The surface that this binder covers lies on a cupin domain-containing protein and is a mostly polar patch, built from a helix end, several loops and a few exposed strand residues. Acidic side chains are common there, with a small aromatic area among them. The binder is a nanobody, a single antibody domain that reaches its target mainly through three loops, CDR1, CDR2 and CDR3. All structures and outcomes below are computed: a structure prediction model's interface score, not a laboratory assay, decided how each mutant compared. Whether any of these designs binds in reality is unknown. Residues are numbered sequentially along each chain shown.

Target sequence: MPEPHHEAVELEKILEEARAAGDRWREFLRAGMFSAGVYRLSAGETDDQTPHAEDEIYYVLAGRAELEVEGKRRAVEPGSIAFVAKLAEHRFVDIAEDLELLVIFAPPET

Starting binder sequence: QVQLVESGGGLVQAGGSLRLSCAASGRTGFIGTTAWFRQAPGKEREFVAAVKWDGGTNYADSVKGRFTISRDNAKNTVFLQMNSLKPEDTAVYYCAATSNNKLPTTAEEYNYWGQGTQVTVSS

Predicted complex (target, then binder):
């Protein structure tokens, strides 16, 4: 039965799989009210995002960069949590170390 | 989700050139590889060329030296420059995208597809 169900996952395993596949994005959870995945950006890379319809939480698993939201920049590092409201312009800039991010979308990313 | 729209197809004489464009919208940061496939009447869809987000490329043997895939600096558009066109290049050309950066050559590895643009090469 795919839904509804209860699930526990190991984030290290999801990251290992994403690294092996070379994924920039890997979704690992899709529920009725939210979805979640891992997002990976290399140091020096340009993060080319456009505003979208979902609220987002970023949790920084690895790396160092700045998160720019509506023109304001804040440094992020492992352990940083950032909320980005729907339709806000945002992107990671000045990526100094490879980023690995947990991302939660509400509603589920489409 | 990612939407892809192709343009630039048309009718061209053998030996001529065309430039196809693939404009991406939506969650374009999820794209690791963008590719062109083509399908001639009565044939299966075949790999043409791929480019990954950091600029690496792969080409089918039948187009090497004649076609060039590239991304523009804004990263939302991928181009296929097709030179020295042959009647055998006649097909519907499809843009496709996937999240991994492995430059996959099989259609099943691509999650997002455009509607296609017709290229006809007359002799």
């Amino acid at each position: 039965m795919p839904e509804p169900h209860h699930e526990a996952v190991e984030l290290e395993k999801i990251l290992e799989e994403a690294r092996a596949a070379g994924d920039r994005w890997r979704e690992f959870l899709r529920a009725g009210m939210f979805s979640a995945g891992v997002y990976r950006l290399s140091a020096g890379e340009t993060d080319d995002q456009t505003p979208h319809a979902e609220d987002e939480i970023y949790y920084v698993l690895a790396g160092r960069a700045e998160l720019e939201v509506e023109g304001k920049r804040r440094a992020v590092e492992p352990g940083s949590i950032a909320f980005v409201a729907k339709l806000a312009e945002h992107r990671f800039v000045d990526i100094a170390e490879d980023l690995e991010l947990l991302v939660i979308f509400a509603p589920p990313e489409t | 989700q990612v939407q892809l729209v192709e343009s630039g197809g048309g009718l061209v004489q053998a030996g001529g050139s065309l430039r196809l464009s693939c404009a991406a919208s939506g969650r374009t940061g999820f794209i690791g590889t963008t590719a062109w496939f083509r399908q001639a009447p009565g044939k299966e869809r075949e790999f043409v060329a791929a480019v990954k987000w950091d600029g690496g490329t792969n080409y089918a043997d039948s187009v090497k030296g004649r076609f060039t895939i590239s991304r523009d600096n804004a990263k939302n558009t991928v181009f296929l420059q097709m030179n020295s066109l042959k009647p055998e290049d006649t097909a519907v050309y499809y843009c496709a995208a996937t999240s991994n950066n492995k430059l996959p050559t099989t259609a099943e590895e691509y999650n997002y597809w455009g509607q296609g643009t017709q290229v006809t090469v007359s002799s």

In the starting design, CDR1 crossed the middle of the patch. Binder F30 lay against target W25, Y39, F105 and E109, while binder R27 formed salt bridges with target E54, E56 and E109. The backbones of binder G29 and I31 hydrogen-bonded to target R24. In CDR2, binder W53 covered target R24 and E45. In CDR3, binder S99, N101 and K102 followed the target stretch from A20 to W25, largely through hydrogen bonds involving backbone. Binder Q1, at the start of the framework, held target E109 and T110. Each mutant below was compared with the current lead, the best design up to that point.

The first mutant carried G29L, in CDR1. It was expected to be a much weaker binder than the starting design, which remained the current lead. G29 had offered only its backbone, hydrogen-bonded to target R24; with L29, the model gave no reliable placement for the residue. A probable reason is that leucine's greasy side chain suits poorly a neighborhood containing target D47, D48 and Q49.

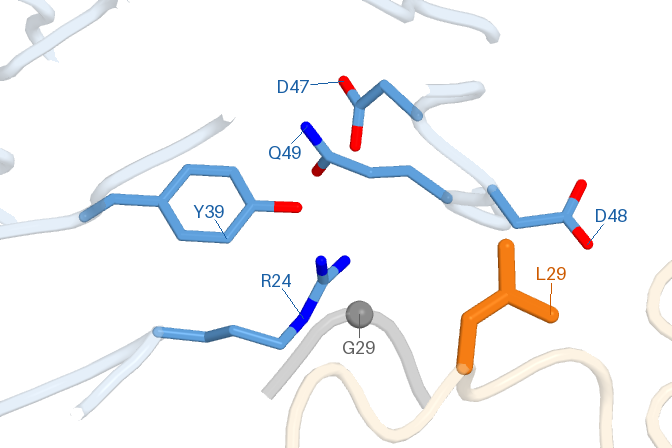
Close-up of G29L laid onto the earlier design's pose, with the old residue in gray, the new one in orange and target residues R24, Y39, D47, D48 and Q49 in blue. Throughout, dashed lines are the polar contacts of just the one model drawn; some don't hold up in repeat predictions, and the text doesn't count them.

W53R, in CDR2, came next. Predicted binding was much stronger, and R53 was carried forward in the new current lead. W53 had rested on target R24 and E45; R53 still touched R24, although both side chains are positively charged. Elsewhere, the backbone of binder N100 gained a hydrogen bond to target D23. These contacts do not fully explain so large a gain, but a charged side chain may suit this polar, partly acidic area better than a bulky aromatic one.

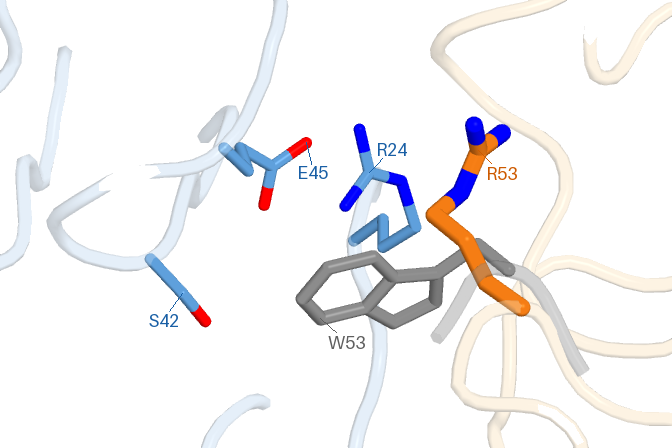
Close-up of W53R with target residues R24, S42 and E45.

The mutation N101T changed a CDR3 residue beside target G22. The mutant was predicted to bind about as well as the current lead, which stayed unchanged. Both N101 and T101 paired backbone to backbone with G22, and the threonine side chain added a hydrogen bond to that residue's backbone. The retained pairing probably matters more here than the identity of the side chain.

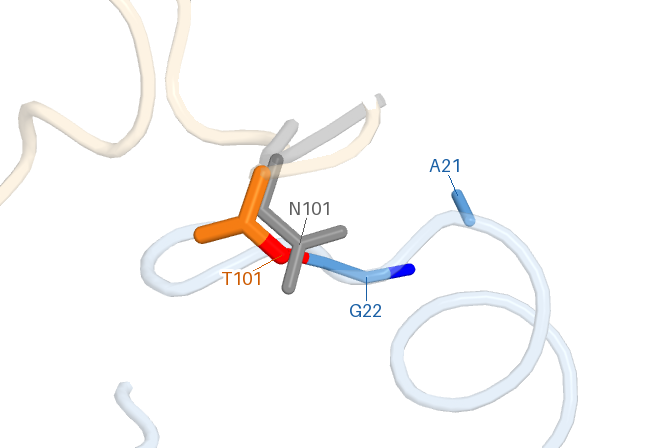
Close-up of N101T with target residues A21 and G22.

Two CDR1 mutations, R27K and G29S, were then made together. The double mutant outperformed the current lead in silico and replaced it, so K27 and S29 were both kept. K27 gave up R27's hydrogen bond to target H52 and its salt bridge with E56, but held those with E54 and E109 and gained a hydrogen bond to the backbone of T110. S29 preserved the backbone bond to R24, while its side chain hydrogen-bonded to target Y39 and touched D48 and Q49. The small polar serine may have helped by adding contacts in a polar pocket, but the pair was not separated, so neither mutation can claim the gain.

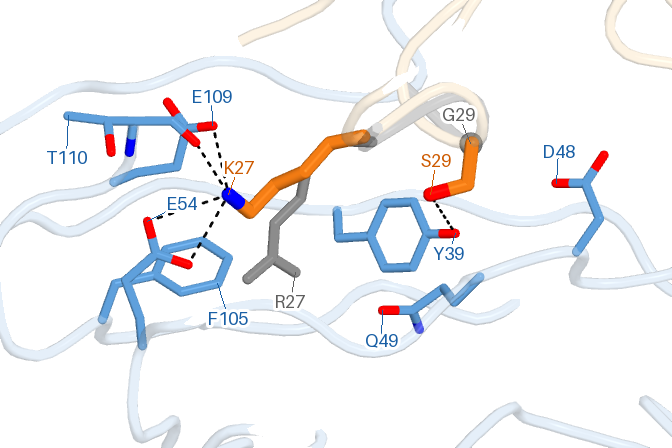
Close-up of R27K and G29S with target residues Y39, D48, Q49, E54, F105, E109 and T110.

N100S replaced one polar CDR3 residue with a smaller one. This mutant was expected to be a stronger binder, and S100 entered the current lead. The backbone hydrogen bond to target D23 survived, and the serine side chain added one to the backbone of target A21. Binder K102 lost its bond to the backbone of target A20. A compact side chain may simply fit better where the loop runs close to the target.

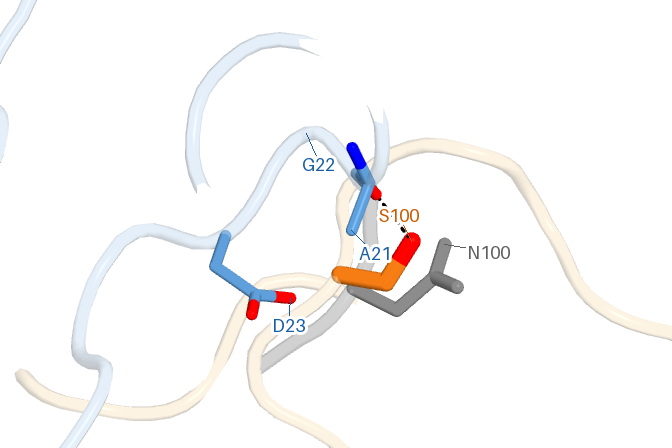
Close-up of N100S with target residues A21, G22 and D23.

With S29E, CDR1 received a longer, negatively charged side chain. Predicted binding was essentially level with the current lead, which was retained. E29 kept the backbone bond to target R24 and exchanged the serine's hydrogen bond to Y39 for one to H52, while still touching Y39 and Q49. One polar contact for another is a reasonable explanation for the even result, despite the acidic residues nearby.

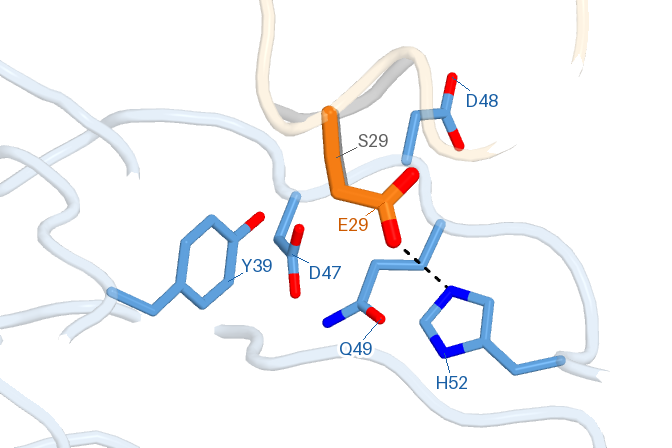
Close-up of S29E with target residues Y39, D47, D48, Q49 and H52.

The next mutant combined S29Y in CDR1 with R53Y in CDR2. It underperformed the current lead in silico by a wide margin, and neither mutation was kept. Y29 retained the backbone bond to target R24 and contacts with Y39, D48 and Q49, but lost the side-chain hydrogen bond to Y39. R53, which in the current lead formed a salt bridge with target D48, became a Y53 that only touched R24. The loss of that charge pairing is a plausible contributor, though the two mutations cannot be told apart.

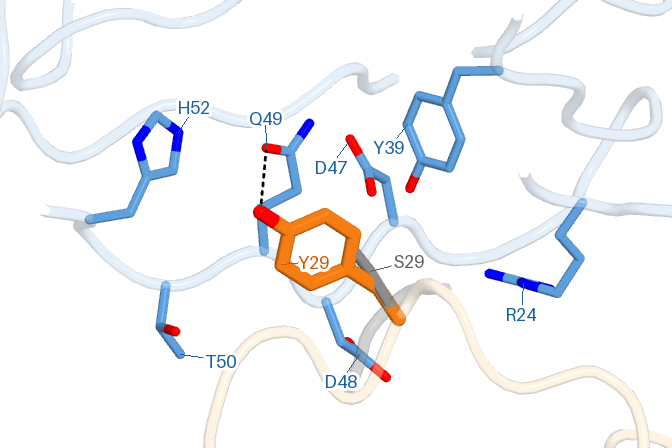
Close-up of the S29Y part of the double mutant with target residues R24, Y39, D47, D48, Q49, T50 and H52.

S100G stripped the side chain from a CDR3 position. No meaningful change in binding was predicted, and S100 stayed in the current lead. G100 kept the backbone bond to target D23 but could no longer make the side-chain bond to the backbone of A21. Binder N101 gained a backbone pairing with A21, whereas binder I31 lost its backbone bond to R24. The new pairing may have offset part of what was lost.

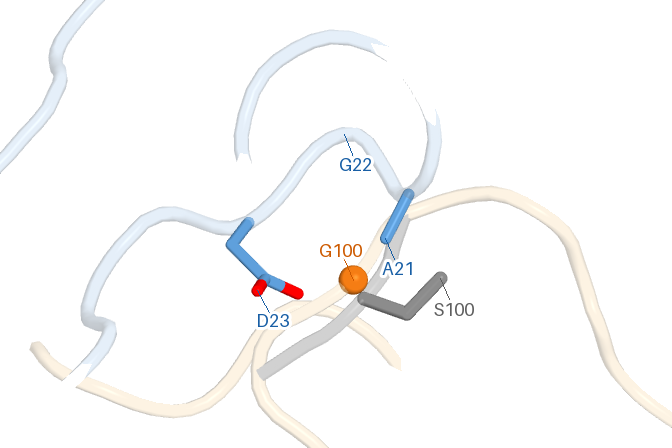
Close-up of S100G with target residues A21, G22 and D23.

At the neighboring position, N101Q lengthened the side chain while keeping its amide group. The mutant performed on a par with the current lead in silico, so N101 remained. Q101 still paired with the backbone of target G22, but its side chain lay against R24 instead of G22. Binder F30 also came into contact with target Y39. As with threonine at this position, the preserved backbone pairing is the likeliest reason for the small effect.

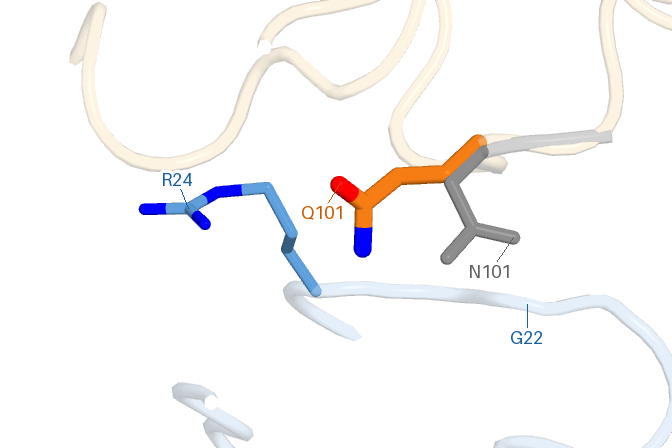
Close-up of N101Q with target residues G22 and R24.

G26D introduced a negative charge at the start of CDR1. The mutant was expected to be a far weaker binder, and the current lead was left as it was. G26 had only grazed target T50, and the model could not place D26 dependably. The likely difficulty is electrostatic: this side of the target already carries acidic residues, including D47 and D48, which would tend to repel another negative charge.

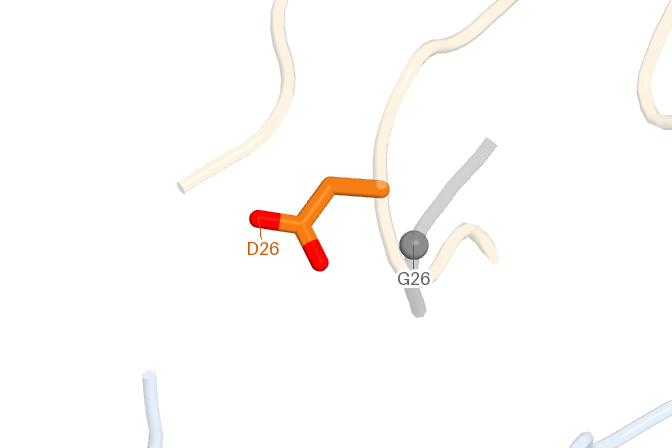
Close-up of G26D, where no target residue is near enough to be drawn.

S29H and S99T were tested together, one in CDR1 and the other in CDR3. Predicted binding was neither clearly stronger nor clearly weaker, and both serines stayed. H29 kept the backbone bond to target R24, touched Y39 and bonded to Q49 instead of hydrogen-bonding to Y39. T99 retained the backbone pairing with R24 and the bond to the backbone of W25, while its side chain also bonded to D23. Binder K102 regained its bond to the backbone of A20, but S100 lost its backbone bond to D23. Both positions seemed to accept another polar side chain, at least in this combination.

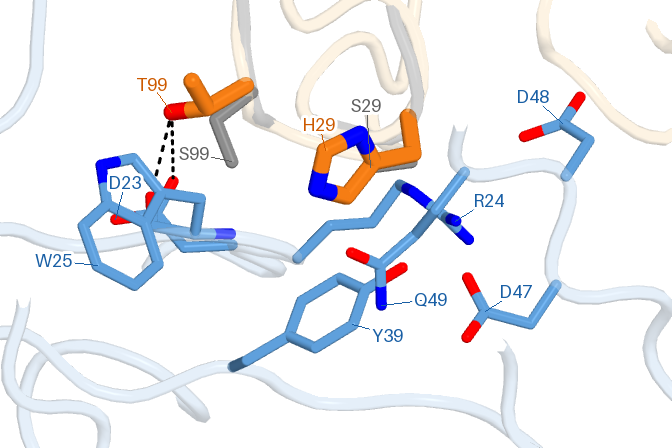
Close-up of S29H and S99T with target residues D23, R24, W25, Y39, D47, D48 and Q49.

F30Y added a hydroxyl to the central aromatic residue of CDR1. The mutant matched the current lead in predicted binding, and F30 was retained. F30 had touched target W25, F105 and E109; Y30 kept W25 and F105, gained Y39 and no longer contacted E109. The shared aromatic ring probably accounts for the similar outcome.

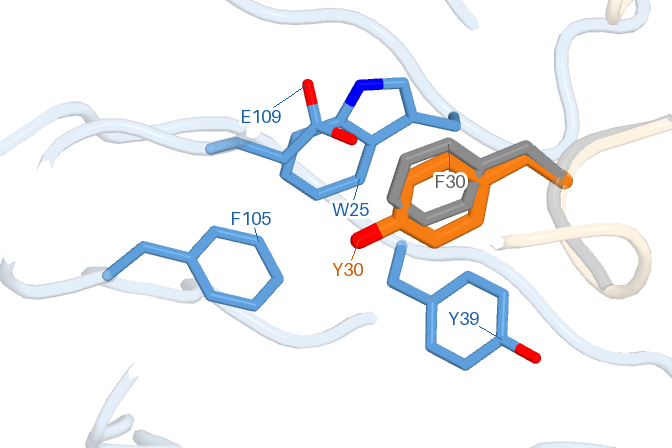
Close-up of F30Y with target residues W25, Y39, F105 and E109.

S100K placed a long, positively charged side chain in CDR3. Predicted binding was weaker, and the mutation was not carried forward. K100 formed a salt bridge with target D23, but the hydrogen bonds that S100 had made to D23 and to the backbone of A21 were gone. Binder S99 and K102 picked up bonds to D23 and the backbone of A20, while S99 lost its bond to the backbone of R24 and N101 no longer lay against G22. The side chain was probably too large for this close-fitting stretch, whatever its favorable charge.

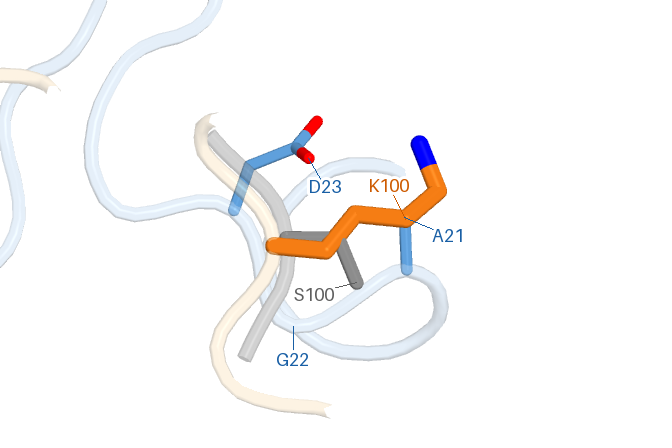
Close-up of S100K with target residues A21, G22 and D23.

In G26E, the start of CDR1 again received an acidic residue, one carbon longer than aspartate. The mutant was expected to be a weaker binder, and G26 stayed in the current lead. E26 made no lasting contact with the target. Binder F30 gained contact with target Y39, but I31 lost its backbone bond to R24. Repulsion from the acidic surroundings is again a reasonable inference.

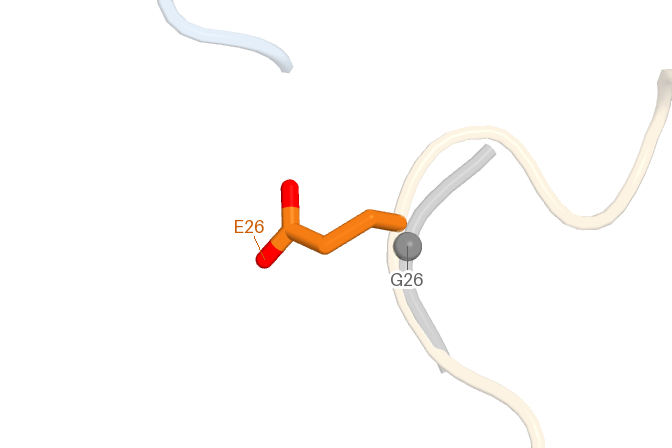
Close-up of G26E, where no target residue is near enough to be drawn.

S29H returned in a different pairing, this time with F30G. The double mutant was predicted to bind far more weakly, and the current lead was unchanged. The model settled on no dependable position for either H29 or G30, so the contacts of S29 with Y39, D48 and Q49 and those of F30 with W25, F105 and E109 could not be relied on. Since H29 had been tolerated alongside T99, loss of the aromatic side chain at position 30 is the likelier cause, although F30G was never tested alone.

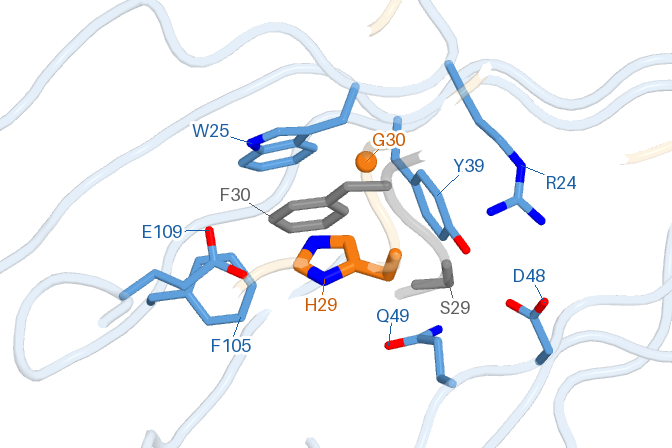
Close-up of S29H and F30G with target residues R24, W25, Y39, D48, Q49, F105 and E109.

G32D in CDR1 was combined with S100T in CDR3. The mutant was predicted to be about equal to the current lead, and neither mutation was adopted. D32 moved from G32's slight contact to lying against target R24, an oppositely charged partner. T100 kept the side-chain bond to the backbone of A21 but lost the backbone bond to D23. Binder F30 gained contact with Y39 and S99 a bond to D23, while I31 and S99 lost bonds to R24. These gains and losses may roughly have balanced.

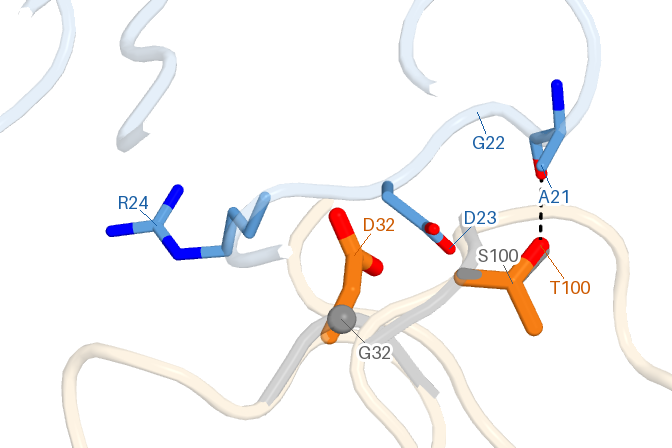
Close-up of G32D and S100T with target residues A21, G22, D23 and R24.

The best design overall was therefore the one carrying R27K, G29S, W53R and N100S, and its predicted binding was much stronger than that of the starting design.

Final binder sequence: QVQLVESGGGLVQAGGSLRLSCAASGKTSFIGTTAWFRQAPGKEREFVAAVKRDGGTNYADSVKGRFTISRDNAKNTVFLQMNSLKPEDTAVYYCAATSSNKLPTTAEEYNYWGQGTQVTVSS

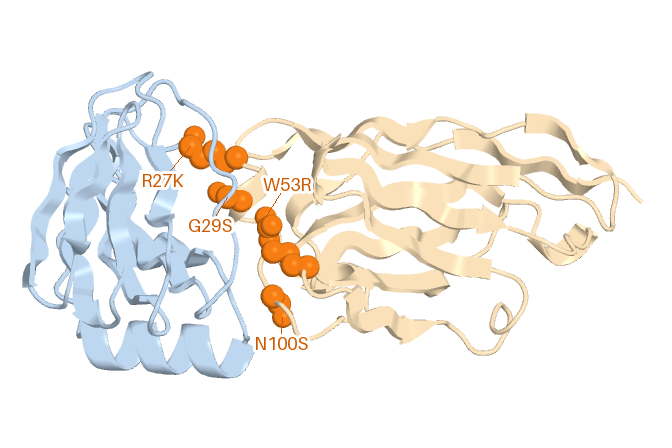
The whole final complex, with the target in pale blue, the binder in pale orange and the side chains that differ from the start as orange spheres.

Taken together, the predictions favor a binder that meets this target with a polar rim around an aromatic center. At binder position 30, an aromatic side chain is favored against target W25 and F105: phenylalanine and tyrosine performed alike, and the one mutant without an aromatic there fared far worse, though it also carried H29. Position 27 calls for a positive charge facing target E54 and E109. Lysine was part of an improvement, but its advantage over arginine was not isolated.

Position 29 favors polar side chains near target Y39, D48 and Q49. Serine, glutamate and, in one pairing, histidine were accepted, whereas leucine was strongly disfavored; tyrosine failed only alongside R53Y, so its own effect is uncertain. At position 53, arginine was clearly favored over tryptophan, and its salt bridge with target D48 offers a plausible but incomplete explanation.

In CDR3, position 100 favors a small residue close to target A21 and D23: serine improved on asparagine, glycine and threonine held level, the latter together with G32D, and lysine was worse. Position 101 is more forgiving, provided its backbone keeps pairing with target G22. The clearest things to avoid are an acidic residue at position 26, a greasy leucine at position 29 and a long charged side chain at position 100.